Engineer: The target is large ribosomal subunit protein uL22: MENKTAKAYLRYVRISPRKVQIVCDLIRGKDAGTAMAILMQTHKSASEPLQKLLKSAVANAENNFGMDPSKLVVSEVFATPGPILKRMMPRAQGRAYRINKRTSHVTLAVTEKA

The starting antibody Fv, with its heavy chain (HC) and light chain (LC) each numbered sequentially, is: VH: QVQLQESGPGLVKPSETLSLTCTVSGGSISSGFYYWGWIRQPPGKGLEWIGSIENGRDTKYNPSLKSRVTISVDTSKNQFSLKMNSMTAADTAVYYCARELLNTIGKYVLEENTFVDYWGQGTLVTVSS VL: QSALTQPPSVSGAPGQRVAISCTGSSANIGAGYSVHWYQQLPRTAPKLLIYGENNRPSGVPDRFSGSQSGTSASLVITGLQPEDEADYFCQSWDSSLSSQVFGTGTKVTVL

Folding the sequences together gives this model.
């Protein structure tokens, strides 16, 4: 018996992969309602992007594949490195210096339990 | 099946306040996955987004209407409401309640864009003396 | 001026292909915001047809398809059927207006 899976993606999240992965680990394997509750109580920078990603995956599951949201489990969630954004920050001392901002690509899949 | 049903008066006098309620059945308004919104359509014209609320979170409003619109949720009754002050003839329209979903599949991080997957039947509100 | 502009009407014979354009700007479609499409049959509420550019909800016939590129989007109906006679609206987000925006609407007539 095959379990149905729906995915959603976020690209170019301006949060490092390590920071995103810490929050991903909190929700992996949880049912979708529990995962959302965890994210809403988690005061980390990656929490709100992951809430939106979970909403999108649930929306795809329900609307594209006819899945029941009450039966969904976060079966896969992970971050991969995106491009590094290089910026110059002006300073009052008359010099600018470079700030490197890491970005992430985040994947979340939900699977319907039989 | 999720169903949405508008209720409220069909006639409002100019300068008075419109009050509409949307009753949600077949699903819970306190679920954290959805936004709950109001959209209107003047007779024979296009659609205008009024605003949306995520339960327990900030409400987003169309800035052109924000000064006179309030959207609220009553989770105990599984309802959300629209209050619109200072009605004029230009506000005559069919008012729809809506369930909205966030779409993050795109080229950009954190898309603000929602889509409507369930619409109410609509209720005509006429502003007339 | 509407943020998303559509032709007022298009028509076709049964079985023909029709396309409905949705023309936006750099503040909406051109910024990469997804386009959604709704069908509104006479005297009824709109119904979701396409979301996220090209995702077709279950129950929507595969003769409906969407695409977007640059500052514009398109809804294509292949094999036009009499029941497709309706108004069609596109929708996106506009960053300059800080609002959801709907297209001006297109009436599809089946000849």
């Amino acid at each position: 018996m095959e379990n149905k899976t729906a995915k959603a993606y976020l690209r170019y999240v301006r949060i490092s992969p390590r920071k995103v992965q810490i929050v991903c680990d909190l929700i992996r394997g949880k049912d979708a309602g529990t995962a959302m509750a965890i994210l809403m109580q988690t005061h980390k920078s990656a929490s709100e992007p992951l809430q939106k990603l979970l909403k999108s995956a649930v929306a795809n599951a329900e609307n594209n594949f006819g899945m029941d949201p009450s039966k969904l489990v976060v079966s896969e969630v992970f971050a991969t490195p995106g491009p590094i954004l290089k910026r110059m920050m002006p300073r009052a001392q008359g010099r600018a210096y470079r700030i490197n901002k890491r970005t992430s690509h985040v994947t979340l899949a939900v699977t319907e339990k039989a | 099946q999720v169903q949405l049903q508008e209720s409220g008066p069909g006639l409002v006098k100019p300068s008075e306040t419109l009050s509409l309620t949307c009753t949600v059945s077949g699903g819970s308004i306190s679920s954290g996955f959805y936004y709950w919104g109001w959209i209107r359509q003047p007779p024979g014209k296009g659609l205008e987004w009024i605003g949306s609320i995520e339960n327990g979170r900030d409400t987003k409003y169309n800035p052109s209407l924000k000064s006179r619109v309030t959207i609220s949720v009553d989770t105990s009754k599984n309802q959300f409401s629209l209050k619109m002050n200072s009605m004029t003839a230009a506000d005559t329209a069919v008012y729809y309640c809506a369930r909205e979903l966030l779409n993050t599949i795109g080229k950009y991080v954190l898309e603000e864009n929602t889509f409507v997957d369930y619409w109410g039947q609509g209720t005509l509100v006429t502003v007339s003396s | 001026q509407s943020a998303l502009t559509q032709p007022p009407s298009v028509s076709g014979a049964p079985g023909q292909r029709v396309a409905i354009s949705c023309t936006g700007s750099s503040a909406n479609i051109g910024a990469g915001y997804s386009v959604h499409w709704y069908q509104q049959l006479p005297r009824t509420a709109p119904k979701l047809l396409i979301y996220g550019e090209n995702n077709r909800p279950s129950g929507v016939p595969d003769r409906f398809s969407g695409s977007q590129s640059g500052t514009s989007a398109s809804l294509v109906i292949t094999g036009l059927q009499p029941e497709d006679e309706a108004d069609y609206f596109c929708q996106s987000w506009d960053s300059s207006l800080s609002s959801q925006v709907f297209g001006t609407g297109t009436k599809v007539t089946v000849l």

Analyst: All structures and binding effects here are computed and would need experiments to confirm them.

Engineer: How does HC E54Y compare with the starting design, our first template?

Analyst: It probably underperforms by a wide margin. The CDR-H2 glutamate forms a salt bridge with target K55, and the variant has no reliable pose. This template may depend on that charge pair.

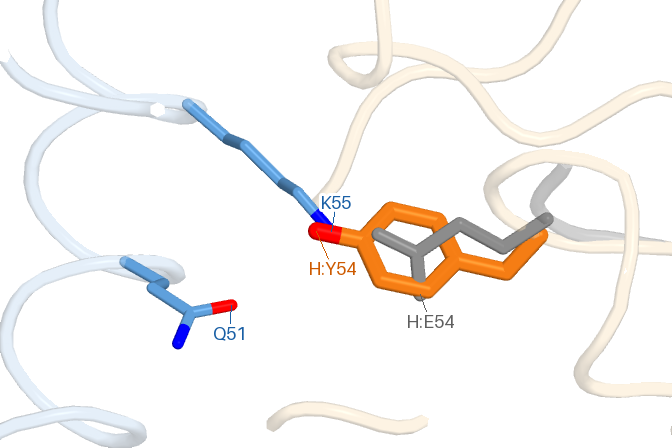
HC E54Y overlaid on the template's pose near target Q51 and K55, with the old side chain gray, the new one orange and target residues blue. In every panel, a dashed line is a polar contact in that particular model; a bond that most other predictions lack is treated as absent in the text.

Engineer: What would you expect from HC R99I?

Analyst: Much weaker binding, likely. The CDR-H3 arginine pairs with target E62, and no dependable pose emerges with isoleucine, presumably because it offers that acid no countercharge.

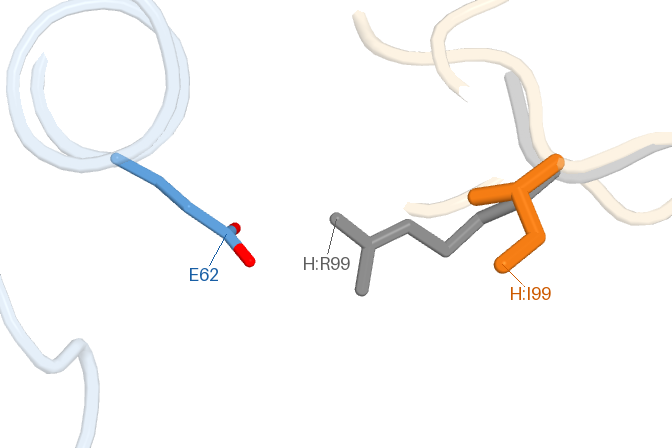
HC R99I overlaid on the template's pose beside target E62.

Engineer: Would HC Y34W help or hurt?

Analyst: It is predicted to hurt badly. The CDR-H1 tyrosine hydrogen-bonds to target E62. Tryptophan leaves the binding pose uncertain, perhaps because its larger ring fits poorly.

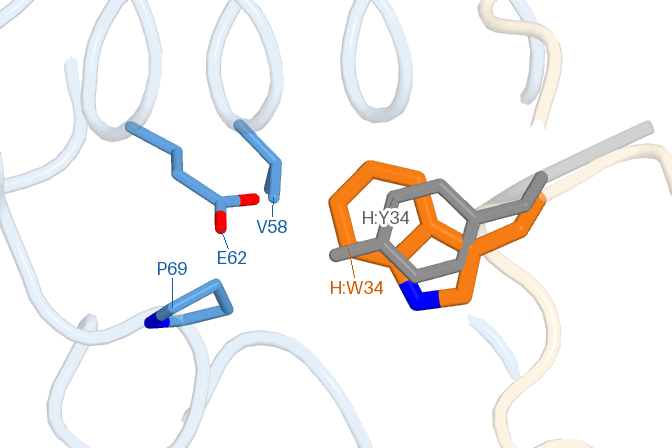
HC Y34W with target V58, E62 and P69.

Engineer: Evaluate HC F33H against the template.

Analyst: It probably falls far short. The CDR-H1 phenylalanine rests against target A32, M36, L54, K55 and V58, a mostly hydrophobic helical patch. Histidine gives no trustworthy pose, and its polar ring plausibly suits that surface poorly.

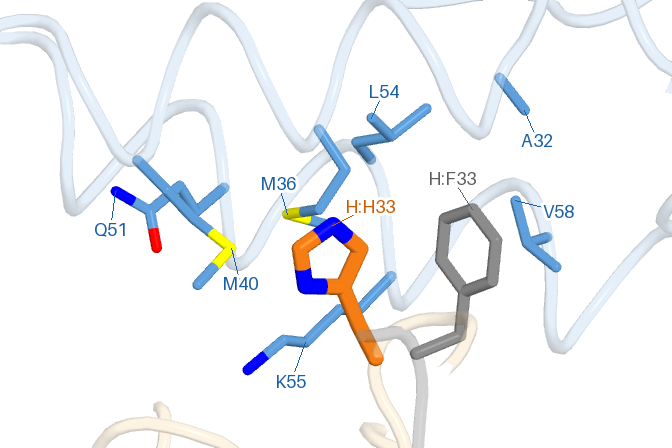
HC F33H overlaid on the template's pose among target A32, M36, M40, Q51, L54, K55 and V58.

Engineer: What should LC P57Q do?

Analyst: Expect far weaker binding. The CDR-L2 proline only grazes target N63 and N64, yet glutamine leaves the pose unresolved. Proline's rigidity may position neighboring LC S58 for its backbone hydrogen bond with target N63.

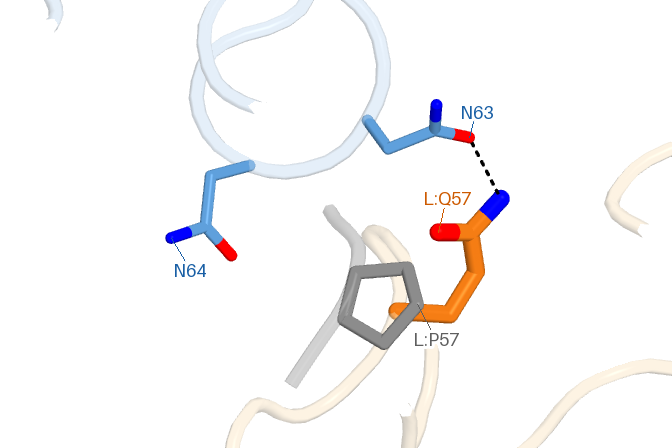
LC P57Q with target N63 and N64.

Engineer: Does LC N55L help or hurt?

Analyst: It helps, by prediction. The CDR-L2 asparagine brushes target N64, and leucine brushes N60 and N64. Such faint contacts don't explain the gain. The substitution enters the template.

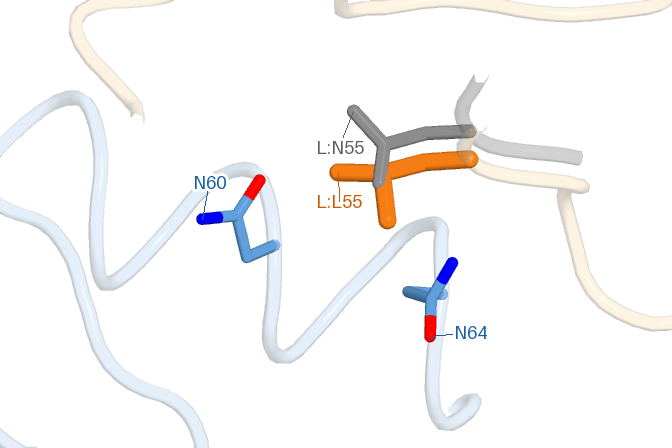
LC N55L with target N60 and N64.

Engineer: How does HC L101S measure up in the next round?

Analyst: It probably outperforms the template, so it is carried forward. The CDR-H3 leucine sits against target A59, whereas serine only skims A59 and N63. HC F33 also stops packing against target K55. Lost contacts don't explain a gain, though a small polar residue might let the loop settle more comfortably.

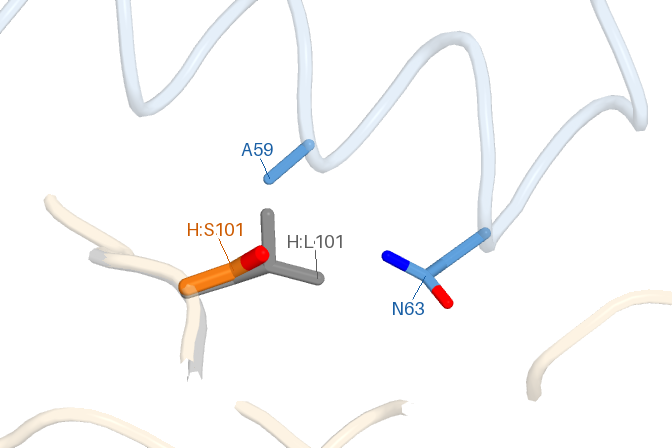
HC L101S with target A59 and N63.

Engineer: What would you expect from HC Y34F + LC S58K?

Analyst: Stronger binding, probably, and both join the template. HC F34 gives up the hydrogen bond to target E62 and packs against target P69, a natural partner for a nonpolar ring. HC Y118 picks up a hydrogen bond to E62. LC K58 keeps serine's backbone bond with target N63. Neither substitution can be credited alone, but the tyrosine hydroxyl looks dispensable here.

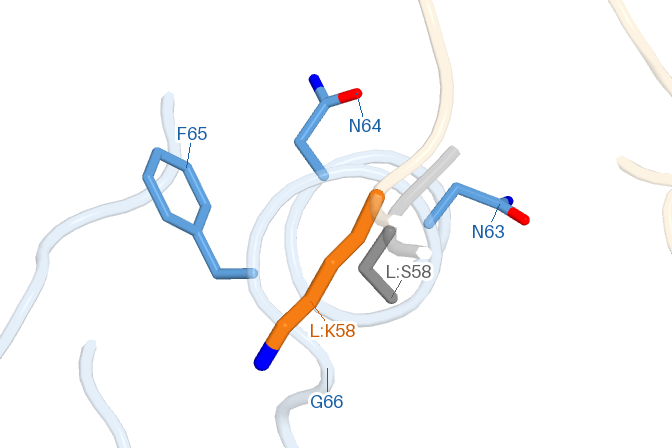
LC S58K with target N63, N64, F65 and G66.

Engineer: Would HC E54Y help or hurt on this template?

Analyst: Neither, really, in the prediction, so glutamate stays. Tyrosine trades the salt bridge for a hydrogen bond to target K55 and packing against M40 and K55, while HC R57 loses its hydrogen bond to target Q51. The contrast with the first round suggests that the improved template depends less on this charge pair.

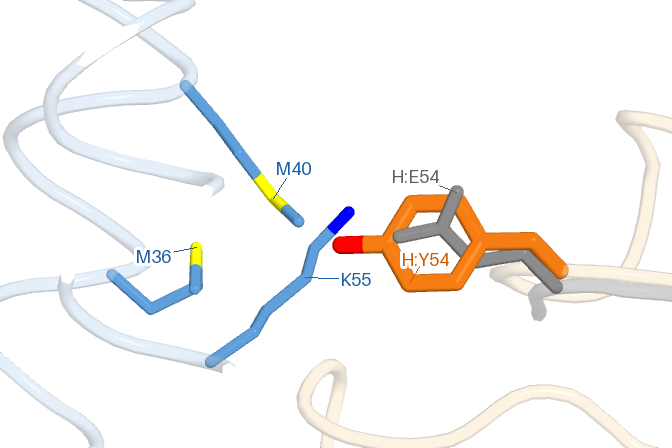
HC E54Y with target M36, M40 and K55.

Engineer: Evaluate HC G32R + HC F33L.

Analyst: The pair probably underperforms the template and is dropped. In CDR-H1, glycine hardly reaches target M36 and K55, while arginine lies against M40. Leucine retains phenylalanine's contacts with target M36, L54 and V58 but loses A32. Poorer coverage of the patch or lost glycine flexibility could be responsible, and this round cannot separate them.

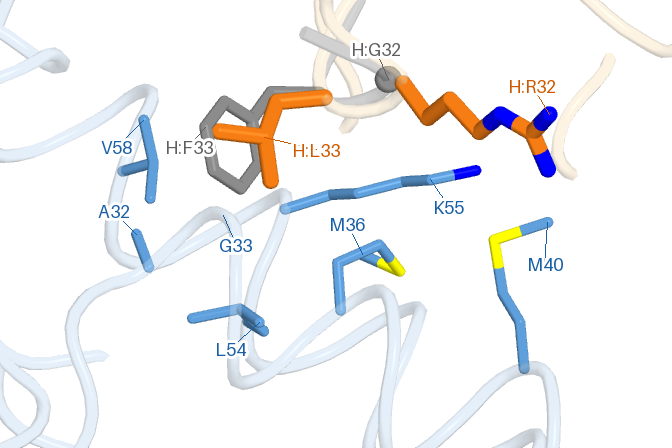
HC G32R + HC F33L with target A32, G33, M36, M40, L54, K55 and V58.

Engineer: What do you expect from LC Y33N?

Analyst: Roughly unchanged binding is expected. Neither residue at this CDR-L1 position makes lasting contact with the target, which probably explains the tolerance. The template keeps tyrosine.

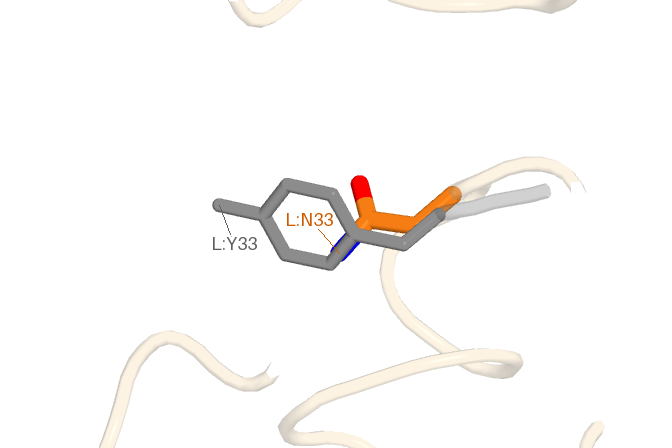
LC Y33N, with no target residue close enough to draw.

Engineer: Would HC T104P help or hurt?

Analyst: It is predicted to hurt, so threonine stays. This CDR-H3 residue packs against target L10 and S56, and hydrogen-bonds to the Y9 backbone and to S56, the latter through both side chain and backbone. Proline instead packs against target A8 and N60 and makes a backbone bond with Y9, as HC G106 now does too.

HC L110 gains packing against target K52, but HC Y35 loses its hold on target K55, and LC Y51 its hydrogen bond to target N64. With neither a hydroxyl nor a backbone NH, proline seems to reseat the loop at a cost across the interface.

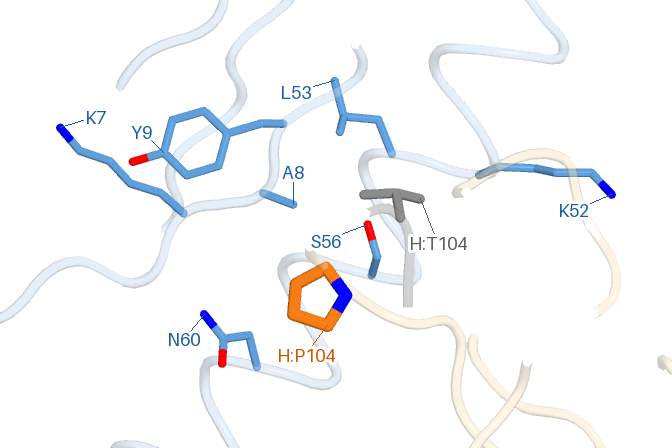
HC T104P with target K7, A8, Y9, K52, L53, S56 and N60.

Engineer: How does HC G106N compare with the template?

Analyst: It probably matches it and is not adopted. The CDR-H3 glycine just reaches target R11, and asparagine grazes R11 and Y12. HC T104 gains packing against target L53 while HC V109 loses it against L10, possibly an even trade.

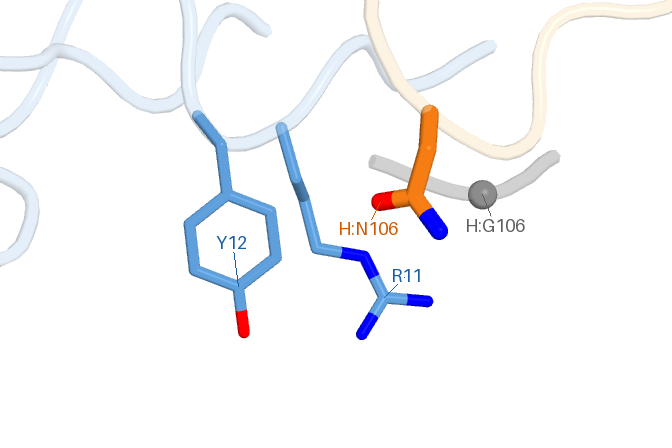
HC G106N with target R11 and Y12.

Engineer: What would HC F115Y do?

Analyst: Expect about the same binding, so the template stands. The CDR-H3 phenylalanine lightly touches target A59 and N63, and tyrosine hydrogen-bonds to N63. HC F34 gains packing against target A59, and LC K58 against N64. However, HC T104 loses its backbone bond to target S56, and LC Y51 its packing against N63. The gains and losses appear to cancel.

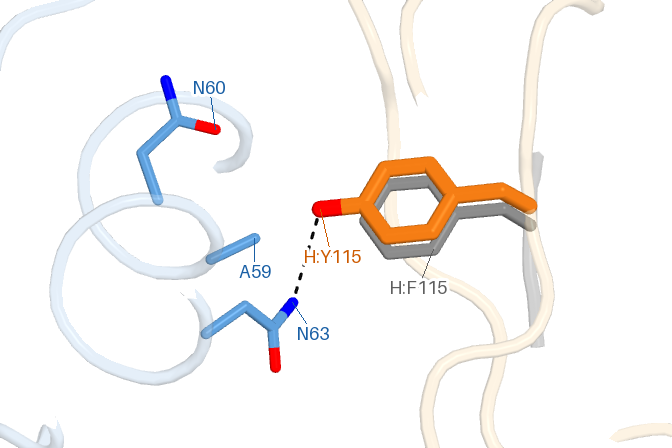
HC F115Y with target A59, N60 and N63.

Engineer: Does LC P57F help or hurt?

Analyst: It is predicted to hurt greatly and is discarded. Phenylalanine packs against target N63, where proline only brushes N63 and N64, so closer contact is not enough. With both a polar and an aromatic replacement faring poorly, proline's backbone constraint is the likely asset.

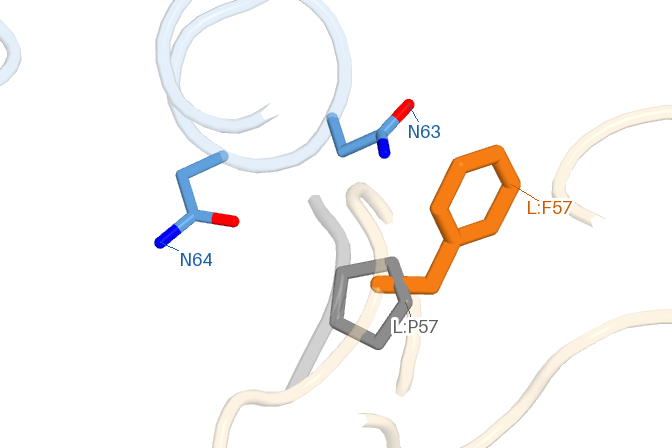
LC P57F with target N63 and N64.

Engineer: Evaluate HC G106A.

Analyst: It probably performs like the template, which keeps glycine. Alanine skims target Y9 as well as the R11 that glycine brushes. As with asparagine, the contacts seem too light to matter.

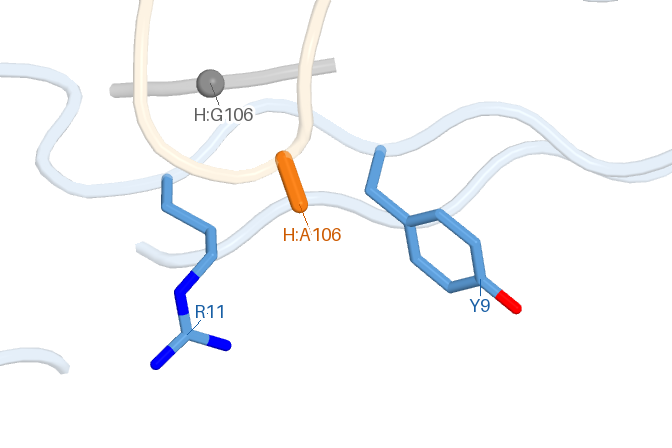
HC G106A with target Y9 and R11.

Engineer: Which design is best overall?

Analyst: The one carrying HC Y34F + HC L101S + LC N55L + LC S58K. It has a confidently modelled interface and is predicted to bind far better than the start.

Its sequence is: VH: QVQLQESGPGLVKPSETLSLTCTVSGGSISSGFFYWGWIRQPPGKGLEWIGSIENGRDTKYNPSLKSRVTISVDTSKNQFSLKMNSMTAADTAVYYCARESLNTIGKYVLEENTFVDYWGQGTLVTVSS VL: QSALTQPPSVSGAPGQRVAISCTGSSANIGAGYSVHWYQQLPRTAPKLLIYGENLRPKGVPDRFSGSQSGTSASLVITGLQPEDEADYFCQSWDSSLSSQVFGTGTKVTVL

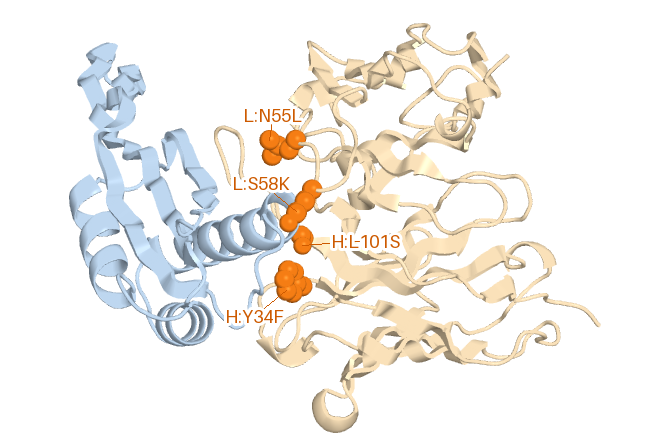
The final complex, with the target pale blue, the binder pale orange and side chains that differ from the start as orange spheres.

Engineer: What does this target want from a binder?

Analyst: The predictions favor a hydrophobic ring at HC 33 over target A32, M36, L54 and V58, and accommodate phenylalanine at HC 34 against target P69. They favor a positive charge at HC 99 for target E62, and threonine at HC 104, bonding to target Y9 and S56. Target K55 takes polar partners: HC Y35, and glutamate at HC 54, where tyrosine also serves in the improved template.

Target N60, N63 and N64 are met by hydrogen bonds from HC D117, framework LC Y51 and the LC K58 backbone, with LC P57 probably holding its loop in shape. Serine at HC 101 and leucine at LC 55 are preferred, though their contacts don't show why.

The predictions argue against replacing LC P57, putting proline at HC 104, or combining HC G32R + HC F33L. They also disfavor HC F33H, HC Y34W and HC R99I, although those are assessed only on the starting design, and tolerance can change with the template. The substitutions at LC 33, HC 106 and HC 115 offer no predicted gain.